An arginine on a helix of FliT, a flagellar protein from Halomonas, meets three charged antibody side chains at once: two aspartates that pair with it and another arginine that sits close by. Around it, the binding site mixes charged residues with a patch of alanine, valine and leucine.

The target sequence: MSSSDPRELSAADKQTLVLKRYEALRVLADEMLELARAETWNELIQQQARYVVEVERLSRMEQDLTFDAMGRERKATLLEAILESEREMRERLVARRDELGELIGSSQRKRDLSRAYRTGSGHNVVDAEHAFAVDPSRKSPGTP

The starting antibody Fv: VH: QVQLQESGPGLVKPSETLSLTCTVSGFDLAFTQDHWVRQAPGKGLEWLGVIDDFGDAGYNTPFTSRLTISVDTSKNQFSLKLSSVTAADTAVYYCARSGVTNNTHWGQGTLVTVSS VL: EIVLTQSPDFQSVTPKEKVTITCRASQSIISILHWYQQKPDQSPKLLIKHTSKLISGIPSRFSGSGSGTDFTLTINSLEAEDAATYYCQQLDPRSSTFGQGTKLEIK

Co-folded model of the target and the binder:
């Protein structure tokens, strides 16, 4: 007899779980923006690493899920909020990178500036990832 | 509002397994980090381990051979099993949950005594 | 393994005075650093997350600062209710350590 196993997730139940994770992701994105605003960069780096992992996990969870109309609308609202926080955070990370360049150009040239950048790496939002992973000697055309 | 409650036997015999469960209510966000911490009488806090809502765990090094943490997200529960206990494992055991912003909520603690 | 060493272990203090508690890490940390308050027979209470972020509902007389290996919790005008033991905590994704604690008593 094929019975409805109460432990099997319906499409509606799976949609609910995925939307809860999008909610948590929005909260995490807002926290990362607050950390950037407060210039607490070490904490931001750790939360960004967490963000990357959770986005990957969420993408796998929603594979083959088809949202109903209300679910699509809710997801779009959450994504819009996430992207807005990421946009502002990117602007702040770029400004920080420019500030470091000015400081390095004035006082740290005697201390091997290229070594500090070559040893630096970390997980960040996409644009910040380029700033941290970029060796000062790496010059690709079209790369910021 | 958010409540964590430790449950399990208050008395465990030496060499047996200490087993505790933490039940969480009033908090339903994903991406949790669930911790066990203990405090021997008159001593400081000792971190035991953590588990996330995907079941990935980390343990304090001295406990890696004896400690297992598990999570049941459908019941909003997580558990601790500590094997081969001795009197040195007598402590108040706390459960704690952190959300994605690292705000952390604690249970009230449960005393576990290891005695013959 | 990171060891957190707090100073002082114990301090008897007068109300209205400024109190400073330090937490020194055995190596430079990029980890999250929290401060907790624990009163007798109570669970630890998170005061400050992320080195310096005051938790909602915690009085503004508490503040935190530091980086690298040296971190500080400050109580700017001690109240009698602040008599407690204070802990710093370092937190990585899969590991954590507490300092040994600092006990404050009221004179």
């Amino acid at each position: 007899m094929s019975s409805s196993d109460p432990r099997e997730l319906s499409a509606a139940d799976k949609q609910t779980l995925v939307l809860k994770r999008y909610e948590a992701l929005r909260v995490l994105a807002d926290e990362m923006l607050e950390l950037a605003r407060a210039e607490t960069w070490n904490e931001l780096i750790q939360q960004q690493a967490r963000y990357v992992v959770e986005v990957e996990r969420l993408s796998r969870m929603e594979q083959d899920l088809t949202f109903d109309a209300m679910g699509r609308e809710r997801k779009a609202t959450l994504l819009e909020a996430i992207l807005e926080s990421e946009r502002e955070m990117r602007e702040r990370l770029v400004a920080r990178r420019d500030e470091l360049g000015e400081l390095i150009g004035s006082s740290q040239r005697k201390r091997d500036l290229s070594r500090a950048y070559r040893t630096g790496s970390g997980h960040n939002v996409v644009d910040a990832e380029h700033a941290f992973a970029v060796d000062p000697s790496r010059k690709s055309p079209g790369t910021p | 509002q958010v409540q964590l409650q430790e449950s399990g036997p208050g008395l465990v015999k030496p060499s047996e397994t200490l087993s505790l469960t933490c039940t969480v209510s009033g908090f339903d966000l994903a991406f949790t980090q669930d911790h066990w911490v203990r405090q021997a009488p008159g001593k400081g806090l000792e971190w035991l381990g953590v588990i996330d809502d995907f079941g990935d765990a980390g343990y304090n090094t001295p406990f890696t051979s004896r400690l297992t943490i598990s999570v049941d997200t459908s019941k909003n529960q997580f558990s601790l099993k500590l094997s081969s206990v001795t009197a040195a494992d007598t402590a108040v055991y706390y459960c704690a949950r952190s959300g994605v912003t690292n705000n952390t909520h604690w249970g009230q603690g449960t005393l576990v005594t290891v005695s013959s | 393994e990171i060891v957190l060493t707090q100073s002082p272990d114990f301090q008897s203090v007068t109300p209205k005075e400024k109190v400073t508690i330090t937490c020194r890490a055995s190596q430079s940390i990029i980890s999250i650093l929290h401060w907790y308050q624990q009163k007798p027979d109570q669970s630890p209470k998170l005061l400050i997350k992320h080195t310096s972020k005051l938790i909602s509902g915690i009085p503004s007389r508490f503040s935190g600062s530091g980086s690298g290996t040296d971190f500080t919790l400050t109580i700017n005008s001690l109240e009698a209710e602040d008599a407690a033991t204070y802990y710093c905590q370092q937190l990585d994704p899969r590991s954590s350590t507490f300092g040994q604690g600092t006990k404050l008593e009221i004179k």

The structures are predictions, and each effect on binding is computed from the modelled interface rather than measured. Numbering is sequential along each chain. Antibody residues are marked heavy or light, and the parent is the best design so far.

## Light 31

Q: Light Ser31 only grazes target Gln46. What happens on changing serine 31 to glutamine?

A: The variant ranks about level with the parent, which stays. The longer side chain still only brushes Gln46.

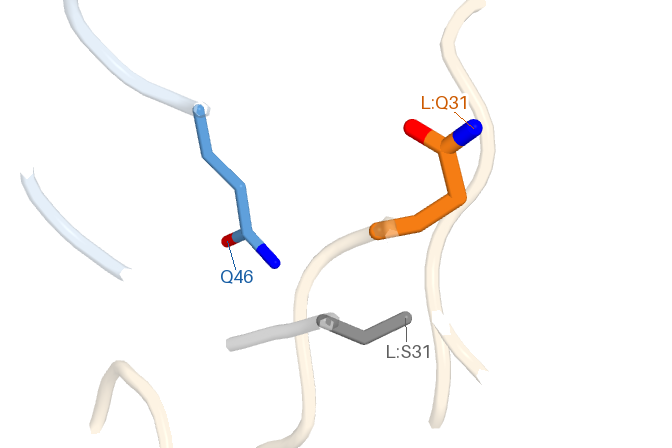
Light serine 31 to glutamine beside target Gln46, with the old side chain gray, the new one orange and the target blue. Throughout, dashed lines are the polar contacts of just the one model drawn; the discussion ignores those that don't recur across predictions.

## Leucine at heavy 100

Q: Heavy Val100 rests against target Val27, Leu28 and Arg50, with backbone hydrogen bonds to Gln47 and Arg50. How does valine 100 to leucine fare?

A: It is expected to hurt and is dropped. Leucine keeps both bonds and reaches target Ala24, Leu25 and Glu54, but leaves Val27, while heavy Phe54 loses target Arg21. The larger side chain may shift how the loops sit.

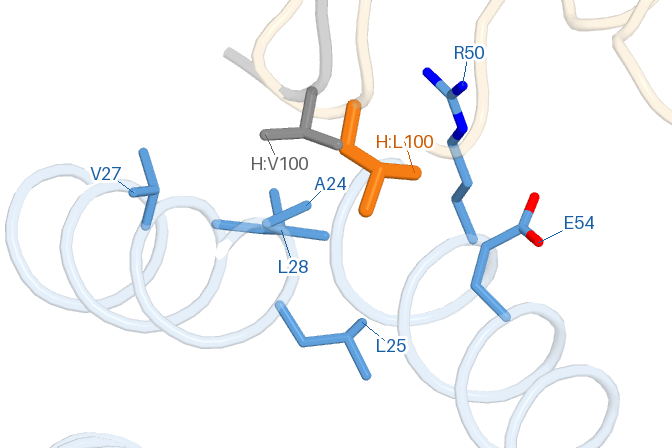
Heavy valine 100 to leucine, with target Ala24, Leu25, Val27, Leu28, Arg50 and Glu54.

## Isoleucine at heavy 100

Q: Against the same target residues, what about heavy valine 100 to isoleucine, which keeps valine's branch near the backbone?

A: This ranks lower too, so valine stays. Isoleucine trades target Val27 for Ala24 and loses the backbone bond to Gln47. Both variants suggest that an extra carbon fits poorly here.

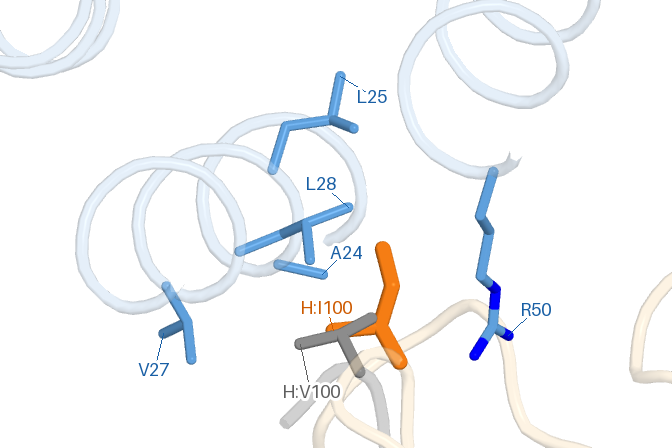
Heavy valine 100 to isoleucine, with target Ala24, Leu25, Val27, Leu28 and Arg50.

## Tryptophan at heavy 54

Q: Heavy Phe54 lies against target Arg21 and Arg57. What does phenylalanine 54 to tryptophan do?

A: The modelled interface improves, and this variant becomes the parent. Tryptophan keeps both arginines, reaches target Met61 and hydrogen bonds to Glu54. Its broader ring and NH group may help in this setting, though that does not make the new contacts essential.

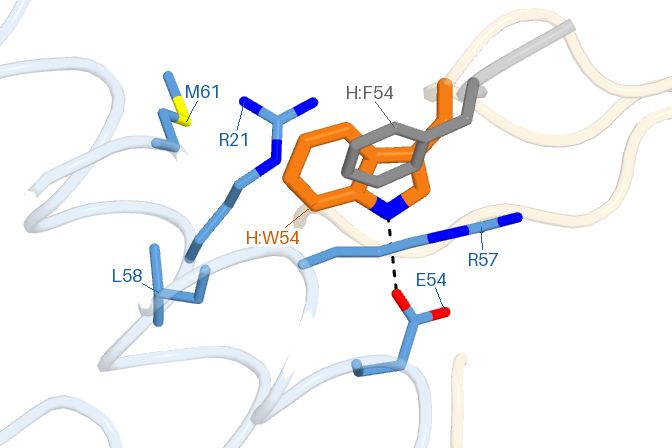
Heavy phenylalanine 54 to tryptophan, with target Arg21, Glu54, Arg57 and Met61.

## Heavy 54 and 102

Q: Heavy Trp54 has those four partners, while heavy Asn102 skims target Gln47 and Arg50. What comes of pairing tryptophan 54 to phenylalanine with asparagine 102 to tyrosine?

A: The pair ranks far lower and is discarded. Tyrosine contacts Gln47 and hydrogen bonds to Arg50, but heavy Val100 loses its backbone bond to Gln47, and phenylalanine gives up target Glu54 and Met61. The bulky tyrosine may disturb its loop, although the two effects are not separated.

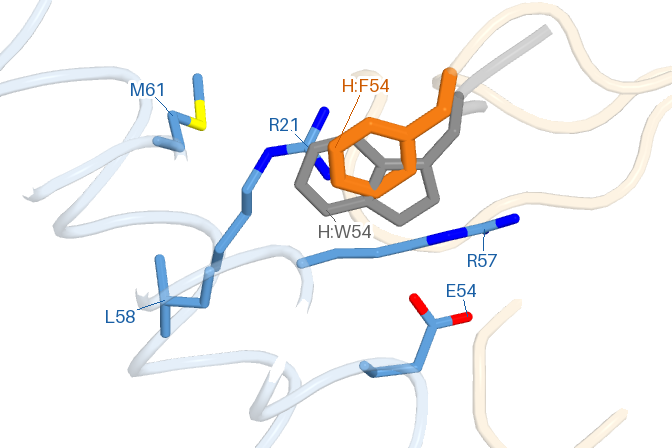
Heavy tryptophan 54 to phenylalanine, with target Arg21, Glu54, Arg57 and Met61.

## Asparagine at heavy 54

Q: Heavy Trp54 touches target Arg21, Glu54, Arg57 and Met61. How does tryptophan 54 to asparagine compare?

A: It is computed to be roughly neutral, and the parent keeps tryptophan. Asparagine retains only Arg57, so the contacts do not explain the tie. A large ring seems optional here.

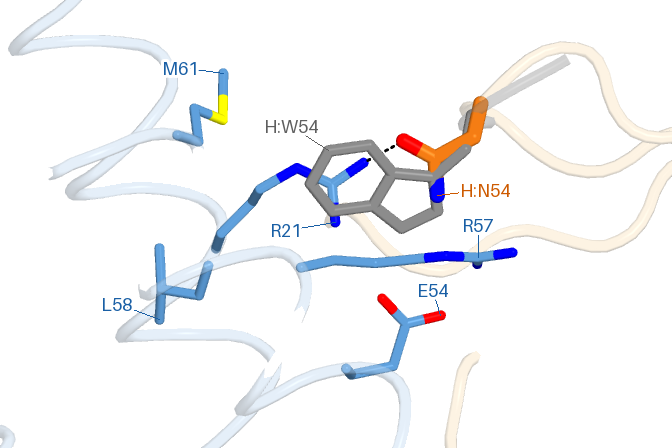
Heavy tryptophan 54 to asparagine, with target Arg21, Glu54, Arg57 and Met61.

## Heavy 29 and 31

Q: Heavy Leu29 touches target Glu23, Ala24 and Val27. Heavy Phe31 sits among target Arg21, Ala24, Leu25 and Glu54, with a backbone hydrogen bond to Arg50. What follows from leucine 29 to histidine plus phenylalanine 31 to tryptophan?

A: The modelled interface deteriorates sharply, and neither is kept. Histidine finds no stable contact. Tryptophan gains target Leu28 and a hydrogen bond to Glu54, but both it and heavy Ala30 lose Arg21. Lost leucine packing, an oversized ring or both could be responsible.

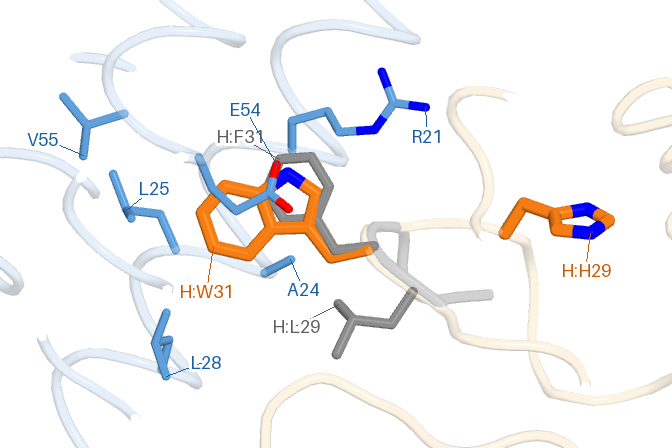
Heavy phenylalanine 31 to tryptophan and leucine 29 to histidine, with the old binder laid onto the new pose near target Arg21, Ala24, Leu25, Leu28 and Glu54.

## Aspartate at heavy 54

Q: Heavy Trp54 contacts two target arginines, along with Glu54 and Met61. What is the effect of tryptophan 54 to aspartate?

A: The substitution is computed to be unfavorable, so tryptophan remains. Aspartate forms salt bridges with target Arg21 and Arg57 but also sits near Glu54. With heavy Asp52, Asp53 and Asp56 already serving those arginines, another acid may add more repulsion than attraction.

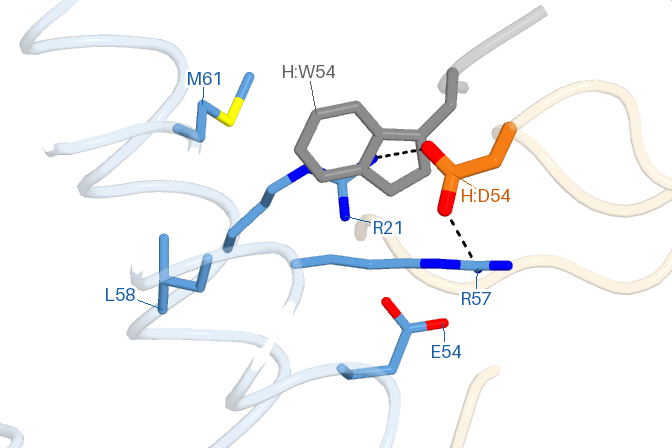
Heavy tryptophan 54 to aspartate, with target Arg21, Glu54, Arg57 and Met61.

## Lysine at heavy 31

Q: The ring of heavy Phe31 meets target Arg21, Ala24, Leu25 and Glu54. Where does phenylalanine 31 to lysine rank?

A: Far lower, and the parent stands. The complex cannot be placed reliably, leaving no contacts to interpret. Plausibly, a flexible, charged chain is a poor replacement for a ring against alanine and leucine.

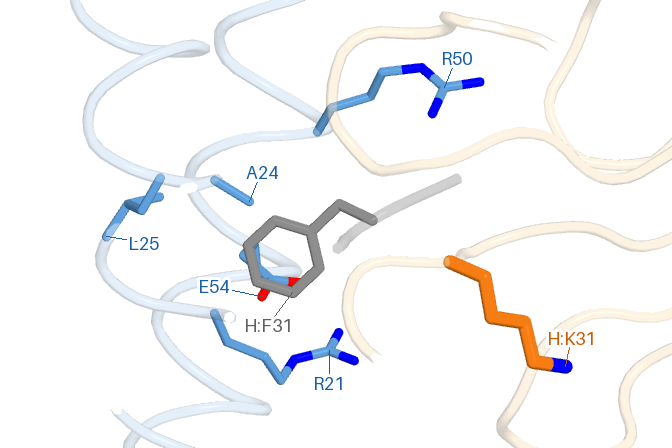
Heavy phenylalanine 31 to lysine, with target Arg21, Ala24, Leu25, Arg50 and Glu54.

## Heavy 100 and 101

Q: Heavy Val100 contacts target Val27, Leu28 and Arg50, with a backbone bond to Gln47, and heavy Thr101 touches target Glu31. How do valine 100 to proline and threonine 101 to asparagine fare together?

A: They are expected to help, and both enter the parent. Proline nestles against target Ala24, Val27 and Leu28, with backbone bonds to Gln47 and Arg50, while asparagine touches Val27 and Glu31. Heavy Asn102 gains a hydrogen bond to Arg50, and light His50 reaches Glu31. Compact, rigid proline may settle the loop, but neither substitution can be credited alone.

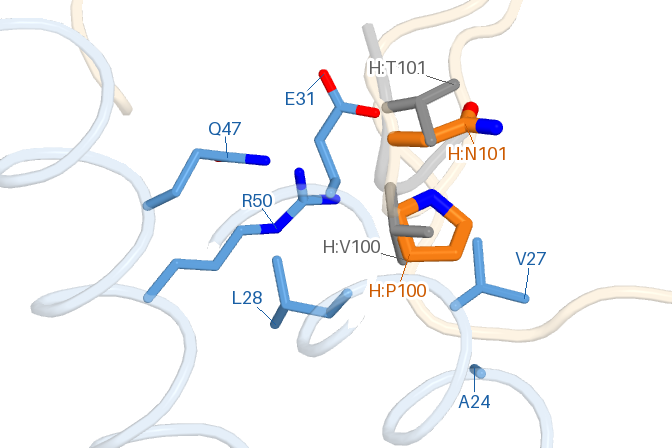
Heavy valine 100 to proline and threonine 101 to asparagine, with target Ala24, Val27, Leu28, Glu31, Gln47 and Arg50.

## Phenylalanine at heavy 54

Q: In this parent, heavy Trp54 lies against target Arg21 and Arg57 and hydrogen bonds to Glu54. What does tryptophan 54 to phenylalanine do alone?

A: It ranks higher and is carried forward. Phenylalanine loses the hydrogen bond but reaches target Met61, which tryptophan no longer touches, and heavy Phe31 gains target Leu28. The earlier preference is reversed, perhaps because the altered loop at heavy 100 and 101 changes which ring fits.

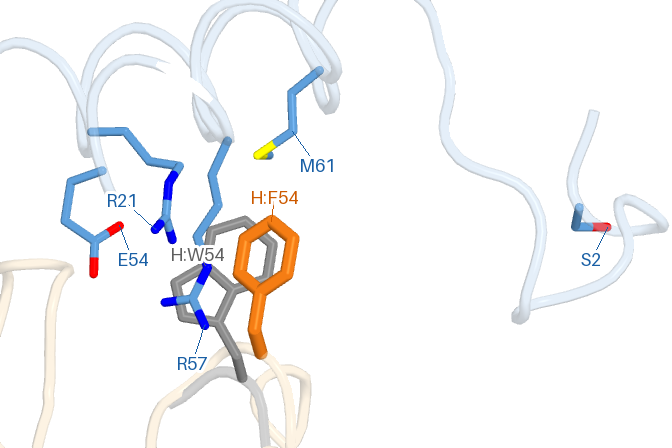
Heavy tryptophan 54 to phenylalanine, with target Ser2, Arg21, Glu54, Arg57 and Met61.

## Tyrosine at heavy 31

Q: Heavy Phe31 now touches target Arg21, Ala24, Leu25, Leu28 and Glu54. What happens with phenylalanine 31 to tyrosine?

A: It is computed to be strongly unfavorable and is rejected. Tyrosine keeps only Ala24 and Glu54, and the backbone bond to target Arg50 disappears. The added hydroxyl probably fits badly in this snug, partly nonpolar space.

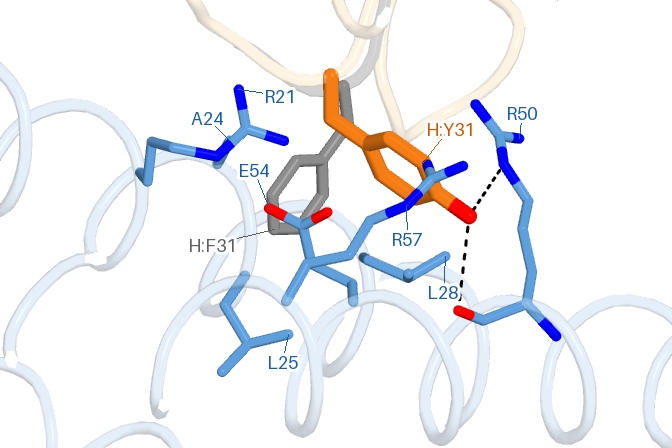
Heavy phenylalanine 31 to tyrosine, with target Arg21, Ala24, Leu25, Leu28, Arg50 and Glu54.

## Light 28 and 32

Q: Light Ser28 has no lasting target contact, while light Ile32 leans on target Glu43 and Gln46. What about serine 28 to tryptophan with isoleucine 32 to asparagine?

A: The variant ranks far lower, leaving the parent in place. Tryptophan finds no partner, and asparagine only grazes target Glu43, Gln46 and Gln47. Heavy Gly99 also loses a backbone bond to target Arg50. Lost isoleucine packing is the likelier cause, though it is not tested separately.

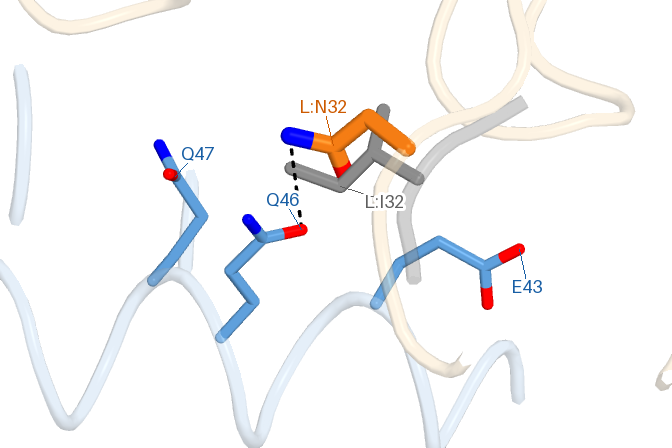
Light isoleucine 32 to asparagine, with target Glu43, Gln46 and Gln47.

## Light 33

Q: Light Leu33 makes glancing contact with target Glu43. What does leucine 33 to tyrosine change?

A: The ranking is essentially unchanged, and leucine stays. Tyrosine makes no consistent target contact, suggesting a peripheral position.

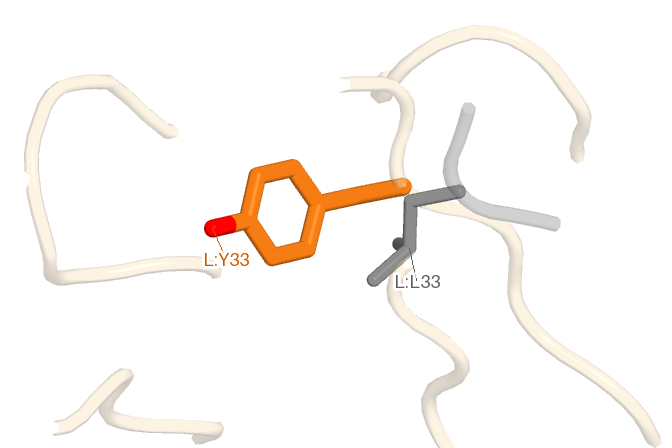
Light leucine 33 to tyrosine, with no target residue close enough to draw.

## Light 93

Q: Light Pro93 rests on target Gln46. How does proline 93 to serine compare?

A: It ranks about the same, so proline is retained. Serine only skims Gln46, and heavy Leu29 leaves target Val27. Meanwhile, light Ile30 and Thr51 gain backbone bonds to target Gln46 and Glu43, respectively, and light Arg94 is no longer near target Arg57. These changes may cancel.

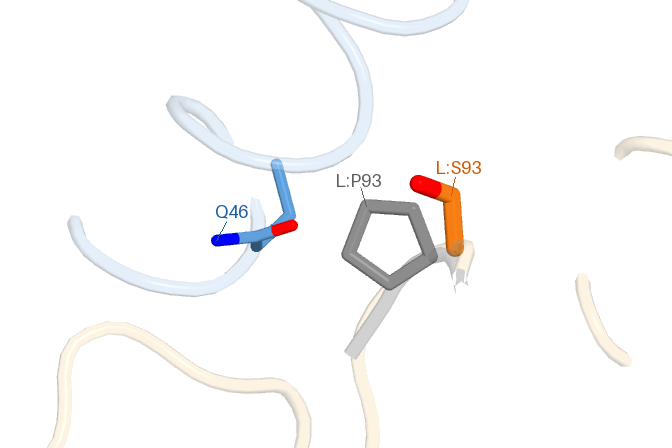
Light proline 93 to serine, beside target Gln46.

## What FliT wants from a binder

The best design carries heavy valine 100 to proline and threonine 101 to asparagine, with heavy 54 back at phenylalanine. It ranks far higher than the start, and its interface is predicted with confidence.

Its sequence: VH: QVQLQESGPGLVKPSETLSLTCTVSGFDLAFTQDHWVRQAPGKGLEWLGVIDDFGDAGYNTPFTSRLTISVDTSKNQFSLKLSSVTAADTAVYYCARSGPNNNTHWGQGTLVTVSS VL: EIVLTQSPDFQSVTPKEKVTITCRASQSIISILHWYQQKPDQSPKLLIKHTSKLISGIPSRFSGSGSGTDFTLTINSLEAEDAATYYCQQLDPRSSTFGQGTKLEIK

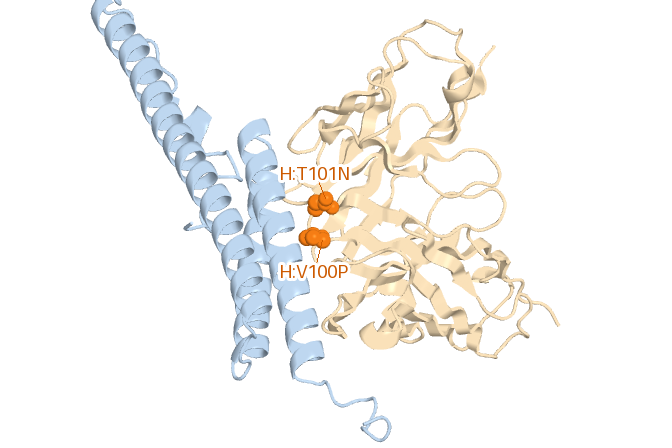
The final complex, with the target pale blue, the binder pale orange and the side chains that differ from the start as orange spheres.

The predictions favor a close fit over target Ala24, Leu25, Val27 and Leu28, supplied by phenylalanine at heavy 31 and compact proline at heavy 100, paired with asparagine at heavy 101. Backbone hydrogen bonds to target Gln47 and Arg50 accompany that packing. Heavy 54 does best uncharged, with the preferred ring depending on the other loops.

Around this core, the favored design matches charges. Heavy Asp52 and Asp56 meet target Arg57, heavy Asp53 meets target Arg21, and light Lys49 and Lys53 meet target Glu31 and Glu34, although no variant tests these pairs. Nonpolar side chains at heavy 29 and light 32 also look worth keeping, on the evidence of paired substitutions.

The predictions argue against lysine, tyrosine and probably tryptophan at heavy 31, leucine or isoleucine at heavy 100, aspartate at heavy 54, and possibly tyrosine at heavy 102.